The binder covers a largely helical surface near the C-terminal end of its target, where aromatic side chains, glutamines and lysines lie beside loops with exposed backbone. The target is a zinc finger Ogr/Delta-type domain-containing protein from Chroococcidiopsis, and the binder is an antibody Fv.

Target sequence: MKQLFSSMTCCPYCGSPITLASAENIYGRKGFGRVWICTKYPDCDAYVGAHQNGSPKGSLANRQLREWRQAAHAAFDPVWQSGKMTRNAAYKWLSQQLGISKSQTHIAMFDLDRCRAVVELMQSYEKNEL

Starting design: VH: QVQLQESGPGLVKPSETLSLTCTVSGFSISFGSWHWVRQAPGKGLEWLGVIYGDGEADYNTPFTSRLTISVDTSKNQFSLKLSSVTAADTAVYYCARVGLFGFDHWGQGTLVTVSS VL: EIVLTQSPDFQSVTPKEKVTITCRASQSVYSLLHWYQQKPDQSPKLLIKHASKLASGIPSRFSGSGSGTDFTLTINSLEAEDAATYYCQQTYDDPDTFGQGTKLEIK

The two are predicted to dock like this:
Amino acid sequence: MKQLFSSMTCCPYCGSPITLASAENIYGRKGFGRVWICTKYPDCDAYVGAHQNGSPKGSLANRQLREWRQAAHAAFDPVWQSGKMTRNAAYKWLSQQLGISKSQTHIAMFDLDRCRAVVELMQSYEKNEL
Amino acid sequence: QVQLQESGPGLVKPSETLSLTCTVSGFSISFGSWHWVRQAPGKGLEWLGVIYGDGEADYNTPFTSRLTISVDTSKNQFSLKLSSVTAADTAVYYCARVGLFGFDHWGQGTLVTVSS
Amino acid sequence: EIVLTQSPDFQSVTPKEKVTITCRASQSVYSLLHWYQQKPDQSPKLLIKHASKLASGIPSRFSGSGSGTDFTLTINSLEAEDAATYYCQQTYDDPDTFGQGTKLEIK
Repeated sequence: MKQLFSSMTCCPYCGSPITLASAENIYGRKGFGRVWICTKYPDCDAYVGAHQNGSPKGSLANRQLREWRQAAHAAFDPVWQSGKMTRNAAYKWLSQQLGISKSQTHIAMFDLDRCRAVVELMQSYEKNEL
Repeated sequence: QVQLQESGPGLVKPSETLSLTCTVSGFSISFGSWHWVRQAPGKGLEWLGVIYGDGEADYNTPFTSRLTISVDTSKNQFSLKLSSVTAADTAVYYCARVGLFGFDHWGQGTLVTVSS
Repeated sequence: EIVLTQSPDFQSVTPKEKVTITCRASQSVYSLLHWYQQKPDQSPKLLIKHASKLASGIPSRFSGSGSGTDFTLTINSLEAEDAATYYCQQTYDDPDTFGQGTKLEIK
């Protein structure tokens, strides 16, 4: 009987197997939980954080995509962190602006084009709301 | 500049399917969210549902069993089908686009009468 | 579902007077409430967005205020062309809902 676990999934960048590992492999310190990471790390630098139950928080991302996801979060999260609306209402709004269903509107799953769209949207939002 | 225009038959028989199309110009339907709203004669506005550029739709609760909204990105159009219509479905039907907040663009509206 | 209740249903007003229309939500919608003007045989037109921001091309005699559950549309110095039906809308939660409308007529 073959195992049904993570070694069956491939890195979207290099095709190597991915595995669940301690985040200390990236940060050099304990206390950051676990990640799904490409087995060719650091030559292939793709990883994504894991929930406590081991499920991935999003799709594997290289450094460029991780930086763009951070930029998208930095631009968008103040909409609901400021108290202007709840997190759910903010994501409903984001979904409507991007043309992506609410269930698909999760920044940790976004590719570069969607992250760039978030940043551009929030620049336009700030100009119109100022 | 964004423009929306409804088209379809103005008369539909009871128990049949009401079918309308909204043609969008000046903006790609692949982005944003696209809405149907109706207004019975002398009555207020009623939100029917939304379709996203990715083809997913959400419907107002009373319509979940009868309403289908679809998108055709190649024609830059989205459509409404409402099955099993009755006289209560007689209304002006509007398509609308959401801006940063609220519906900032509306079609002209088309009256659909359900009558024998 | 969030119910929006407007007041009054109907008002007959004299030009140049101040008109106030209210919208009350059955639960907090924060500031995700918008106002529309609809003239006879026309599509609705966005008037006020996000509780208080004037939509593009709308005269400054229109203003909106409120947050949470209680919202007000104000028309300072009413013009004859303002005869219309006014609707509030919330977009905080699904489904989007509208108030029942307030019809303004000119005396």

Every structure and every verdict on binding here comes from computation, not experiment. Numbering runs sequentially along each chain. Binder residues are marked heavy-chain or light-chain, and unmarked residues are the target's.

We begin in CDR-H3, where heavy-chain F101 rests against the target's W93 and Y125. Is heavy-chain F101->Y good or bad for predicted binding? Very bad. The variant cannot be placed reliably on the target, so we have no new contacts to inspect. Tyrosine adds only a hydroxyl, which suggests little tolerance here for extra length or polarity.

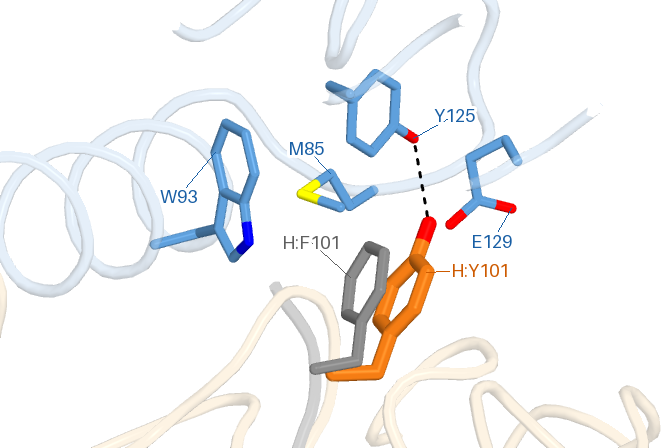
Heavy-chain F101->Y, with the old side chain in gray, the new one in orange, and target M85, W93, Y125 and E129 in blue. These views use one predicted model apiece and draw its polar contacts as dashes; the text counts only contacts that most of the models share.

Light-chain Y30, in CDR-L1, lies against M85 and T86 in a target loop. Does light-chain Y30->R compromise predicted binding relative to the starting design? Yes, it does. Arginine hydrogen-bonds to the backbone of G83 but gives up the ring's packing, apparently a poor trade.

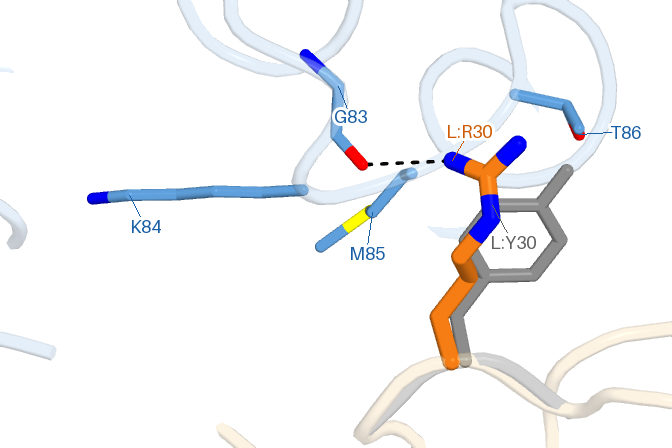
Light-chain Y30->R beside target G83, K84, M85 and T86.

Now pair heavy-chain S33->A with heavy-chain F101->N. The serine, in CDR-H1, touches and hydrogen-bonds to Q96, while the phenylalanine meets W93 and Y125. What verdict describes the predicted effect on binding? Decline, and a steep one. No dependable pose emerges. Putting a small polar amide against aromatic residues is a plausible cause, but this step alone cannot separate the swaps.

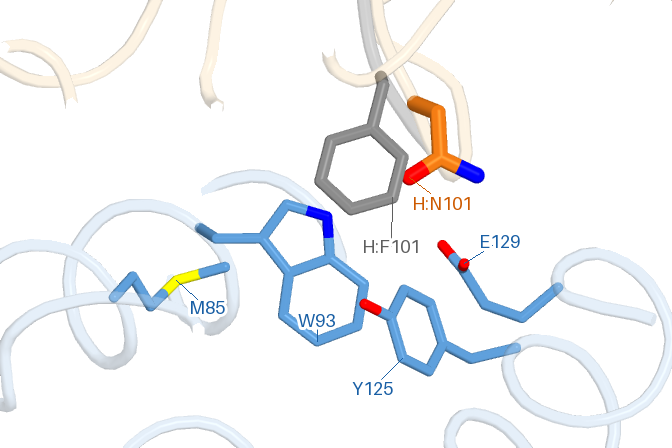
Heavy-chain F101->N with target M85, W93, Y125 and E129.

Heavy-chain G99 hydrogen-bonds through its backbone to Q97, close to where heavy-chain F101 meets the aromatic pair. Is heavy-chain G99->D together with heavy-chain F101->L good or bad for modelled binding? Very bad. The complex is left without a trustworthy arrangement. Aspartate may crowd the loop, or leucine may be a poor stand-in for a flat ring, or both.

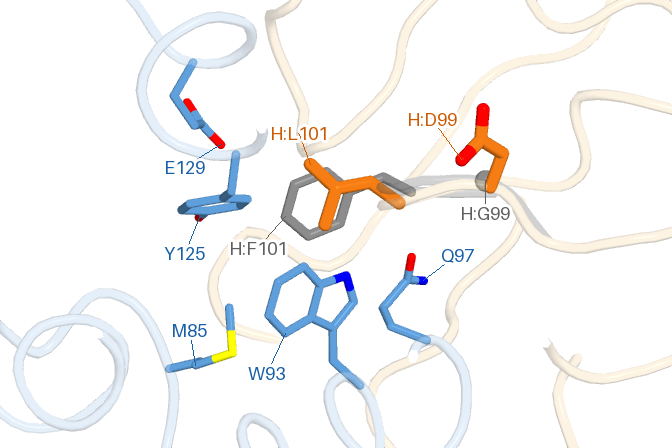
Heavy-chain G99->D and F101->L with target M85, W93, Q97, Y125 and E129.

Take heavy-chain V98->G with heavy-chain G99->Q. The valine only grazes Q96, and the original glycine makes that backbone bond to Q97. Does the pair compromise predicted binding? Yes, severely. The binder finds no convincing position. Both swaps alter backbone freedom and might reshape CDR-H3, though we cannot blame either individually.

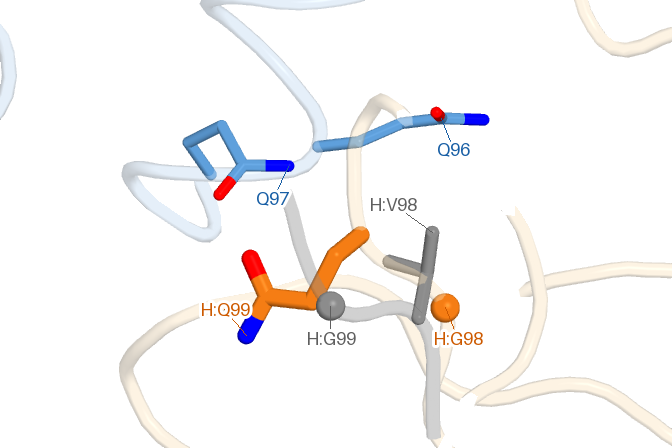
Heavy-chain V98->G and G99->Q, laid onto the earlier design's pose, near target Q96 and Q97.

Consider heavy-chain S33->A alone. The serine sits against Q96 and bonds to its backbone through both main chain and hydroxyl. What happens to predicted binding? Improvement, and the swap is carried forward. Alanine keeps the packing and the main-chain bond. Perhaps the hydroxyl's bond does not repay the cost of taking it out of water. The result also points to heavy-chain F101->N as the trouble in the earlier pairing.

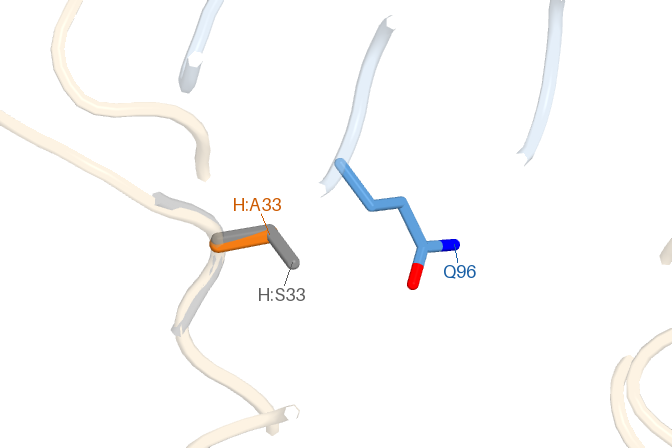
Heavy-chain S33->A next to target Q96.

Nearby, heavy-chain F31 brushes the target's G99, and heavy-chain G32 skims Q96 through G99. Is heavy-chain F31->K with heavy-chain G32->S good or bad for computed binding? Good, so both join the best design so far. The new residues still touch the target only lightly, and their own contacts do not explain the gain. Elsewhere, heavy-chain D54 now packs against S101 and heavy-chain V98 against Q96, so the pair may help neighboring loops settle.

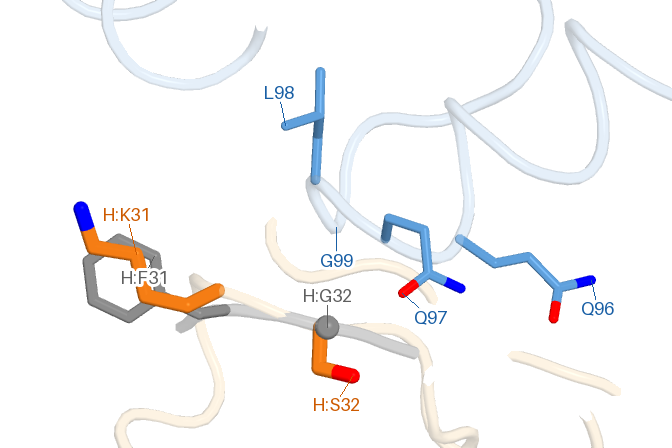
Heavy-chain F31->K and G32->S along target Q96, Q97, L98 and G99.

In CDR-H2, heavy-chain Y52 spreads across S95, Q96, G99, I100 and S101, where a target helix runs into a loop. Does heavy-chain Y52->L compromise predicted binding relative to the best design so far? Yes, greatly. Leucine reaches most of that patch but misses S95. Heavy-chain H35 also loses its hydrogen bond to Q96, and CDR-H3 loses packing against Q96 and E129. A branched side chain seems unable to support the interface as the ring does.

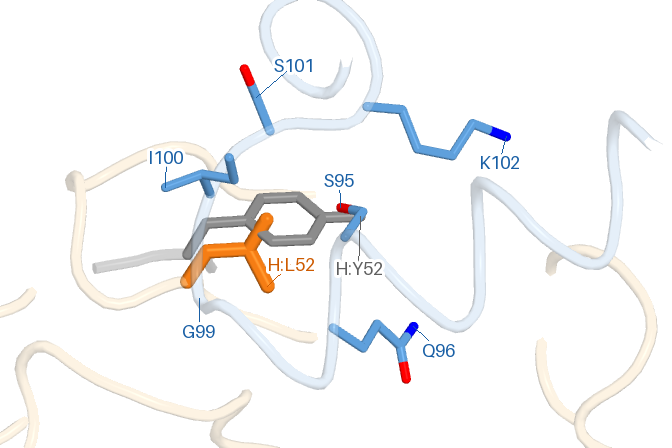
Heavy-chain Y52->L against target S95, Q96 and G99 through K102.

Try heavy-chain Y52->H, replacing the same tyrosine on the same patch. Which word sums up the expected change in binding? Decline. Histidine holds on to Q96, I100 and S101 but lets go of S95 and G99. It costs less than leucine, possibly because it is flat, yet it appears too small or too polar to cover the patch.

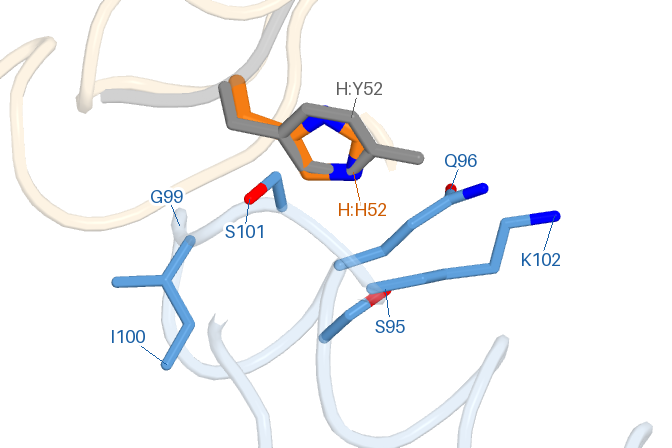
Heavy-chain Y52->H with target S95, Q96 and G99 through K102.

And heavy-chain Y52->F, again at the ring that spans from S95 to S101: good or bad for predicted binding? Neither, and tyrosine stays. Phenylalanine touches all the same target residues. Taken together, these swaps suggest that the six-membered ring does the work and the hydroxyl is dispensable.

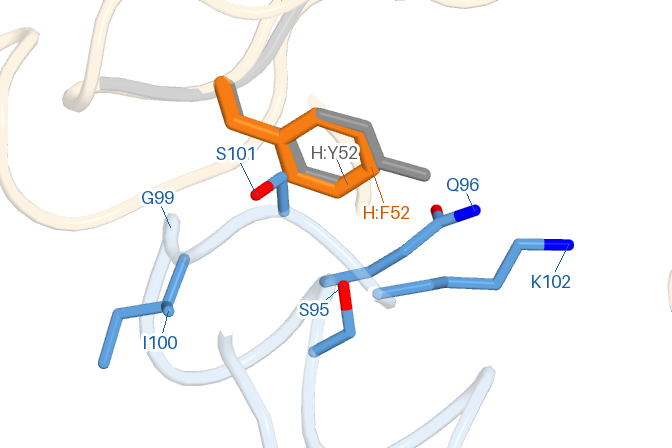
Heavy-chain Y52->F facing target S95, Q96 and G99 through K102.

Back on the light chain, light-chain Y30 now lies along K84, M85 and T86. Does light-chain Y30->V compromise modelled binding? Yes, it does. Valine retains K84 and M85 but falls short of T86. Arginine also lacks that contact, so reaching T86 may matter.

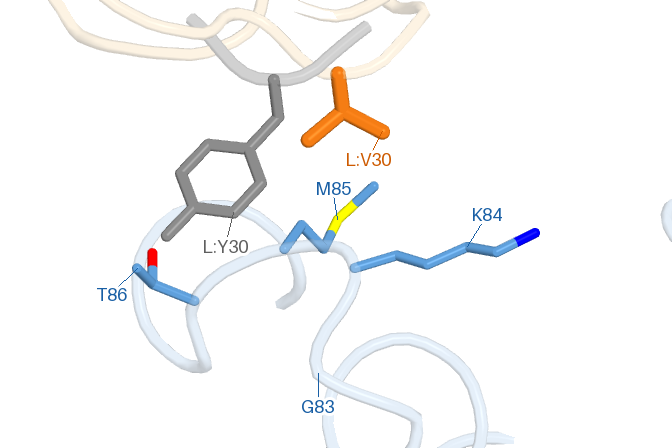
Light-chain Y30->V near target G83, K84, M85 and T86.

Heavy-chain L100, in CDR-H3, bonds through its backbone to W93 and leans on E129. What verdict describes the predicted consequence of heavy-chain L100->Y for binding? Improvement, and we keep it. Tyrosine preserves those contacts and adds packing against Y125. The likely benefit is that a larger, aromatic side chain covers more of the target's aromatic surface.

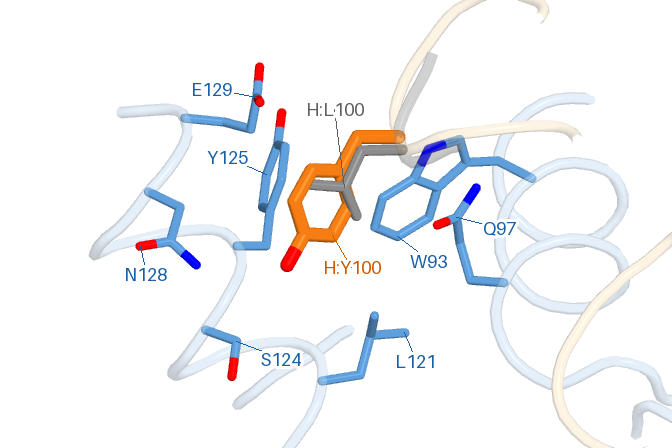
Heavy-chain L100->Y among target W93, Q97, L121, S124, Y125, N128 and E129.

Next, combine heavy-chain E56->Y with heavy-chain F101->S. The glutamate, in CDR-H2, touches S101 and hydrogen-bonds to it and to S103, while the phenylalanine still sits on W93 and Y125. Good or bad for predicted binding? Bad. The new tyrosine touches S101 without those hydrogen bonds, and the serine merely grazes E129. Either loss could be responsible, and a new bond from heavy-chain Y100 to S124 evidently does not compensate.

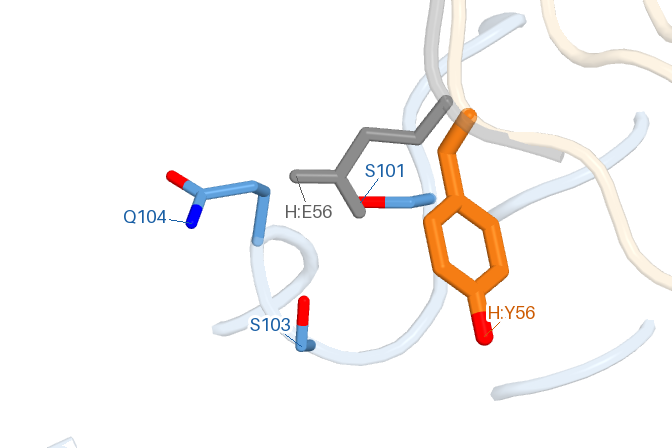
Heavy-chain E56->Y beside target S101, S103 and Q104.

In the best design so far, light-chain Y30 contacts M85 and T86. Does light-chain Y30->Q compromise computed binding? No, it roughly matches it, and tyrosine is retained. Glutamine packs against M85 and hydrogen-bonds to the backbone of G83, K84 and T86. Polar contacts can apparently replace ring packing here, and glutamine, unlike arginine or valine, still engages T86.

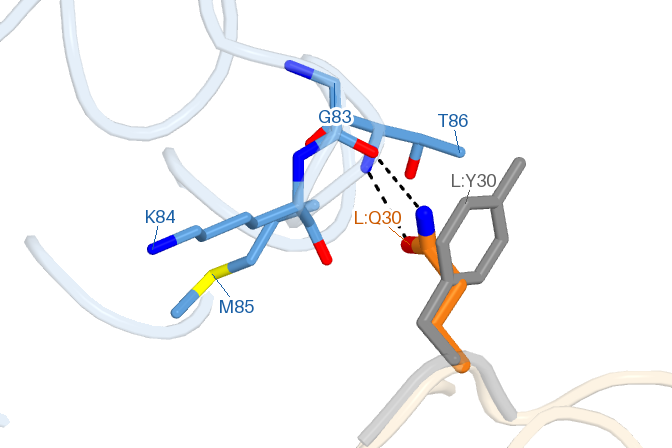
Light-chain Y30->Q alongside target G83, K84, M85 and T86.

Heavy-chain F101->V changes the residue lying against W93 and Y125. What is the predicted effect on binding? Decline, a large one. Valine scarcely reaches W93 and misses Y125, although heavy-chain Y100 gains bonds to Q97 and S124. Being hydrophobic seems insufficient without the ring's reach and shape.

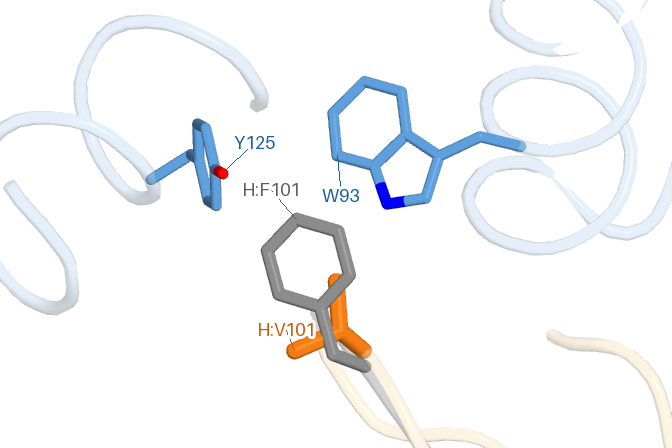
Heavy-chain F101->V with target W93 and Y125.

The best design overall carries heavy-chain F31->K, G32->S, S33->A and L100->Y, with the light chain unchanged. Its predicted binding is far better than the starting design's, and its interface is modelled with confidence.

Final design: VH: QVQLQESGPGLVKPSETLSLTCTVSGFSISKSAWHWVRQAPGKGLEWLGVIYGDGEADYNTPFTSRLTISVDTSKNQFSLKLSSVTAADTAVYYCARVGYFGFDHWGQGTLVTVSS VL: EIVLTQSPDFQSVTPKEKVTITCRASQSVYSLLHWYQQKPDQSPKLLIKHASKLASGIPSRFSGSGSGTDFTLTINSLEAEDAATYYCQQTYDDPDTFGQGTKLEIK

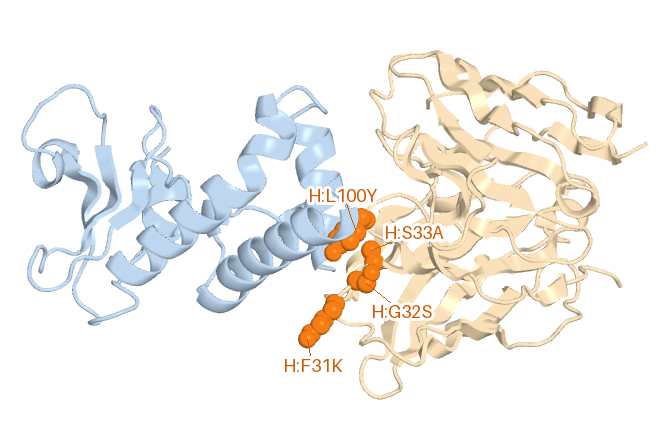
The whole final complex, with the target pale blue, the binder pale orange, and side chains that differ from the start as orange spheres.

So what does this target want from a binder? The predictions favor aromatic rings over the W93 and Y125 patch, with phenylalanine at heavy-chain 101 and tyrosine at heavy-chain 100. They also favor tyrosine or phenylalanine at heavy-chain 52, across the turn from S95 to S101. Alanine suits heavy-chain 33 against Q96, while lysine and serine at heavy-chain 31 and 32 are supported only as a pair. Light-chain 30 does best with tyrosine or glutamine, which engage both M85 and T86.

Around these positions, the model shows heavy-chain G53 and D54 bonding to the backbone of target G99, light-chain D94 and D96 forming salt bridges with target K92, and light-chain K49 and K53 doing so with target E129, though no step tests them. The predictions argue against replacing heavy-chain F101, even with tyrosine, against leucine or histidine at heavy-chain 52, and against arginine or valine at light-chain 30. More tentatively, since the evidence comes only from paired swaps, they favor leaving heavy-chain E56, V98 and G99 as they are.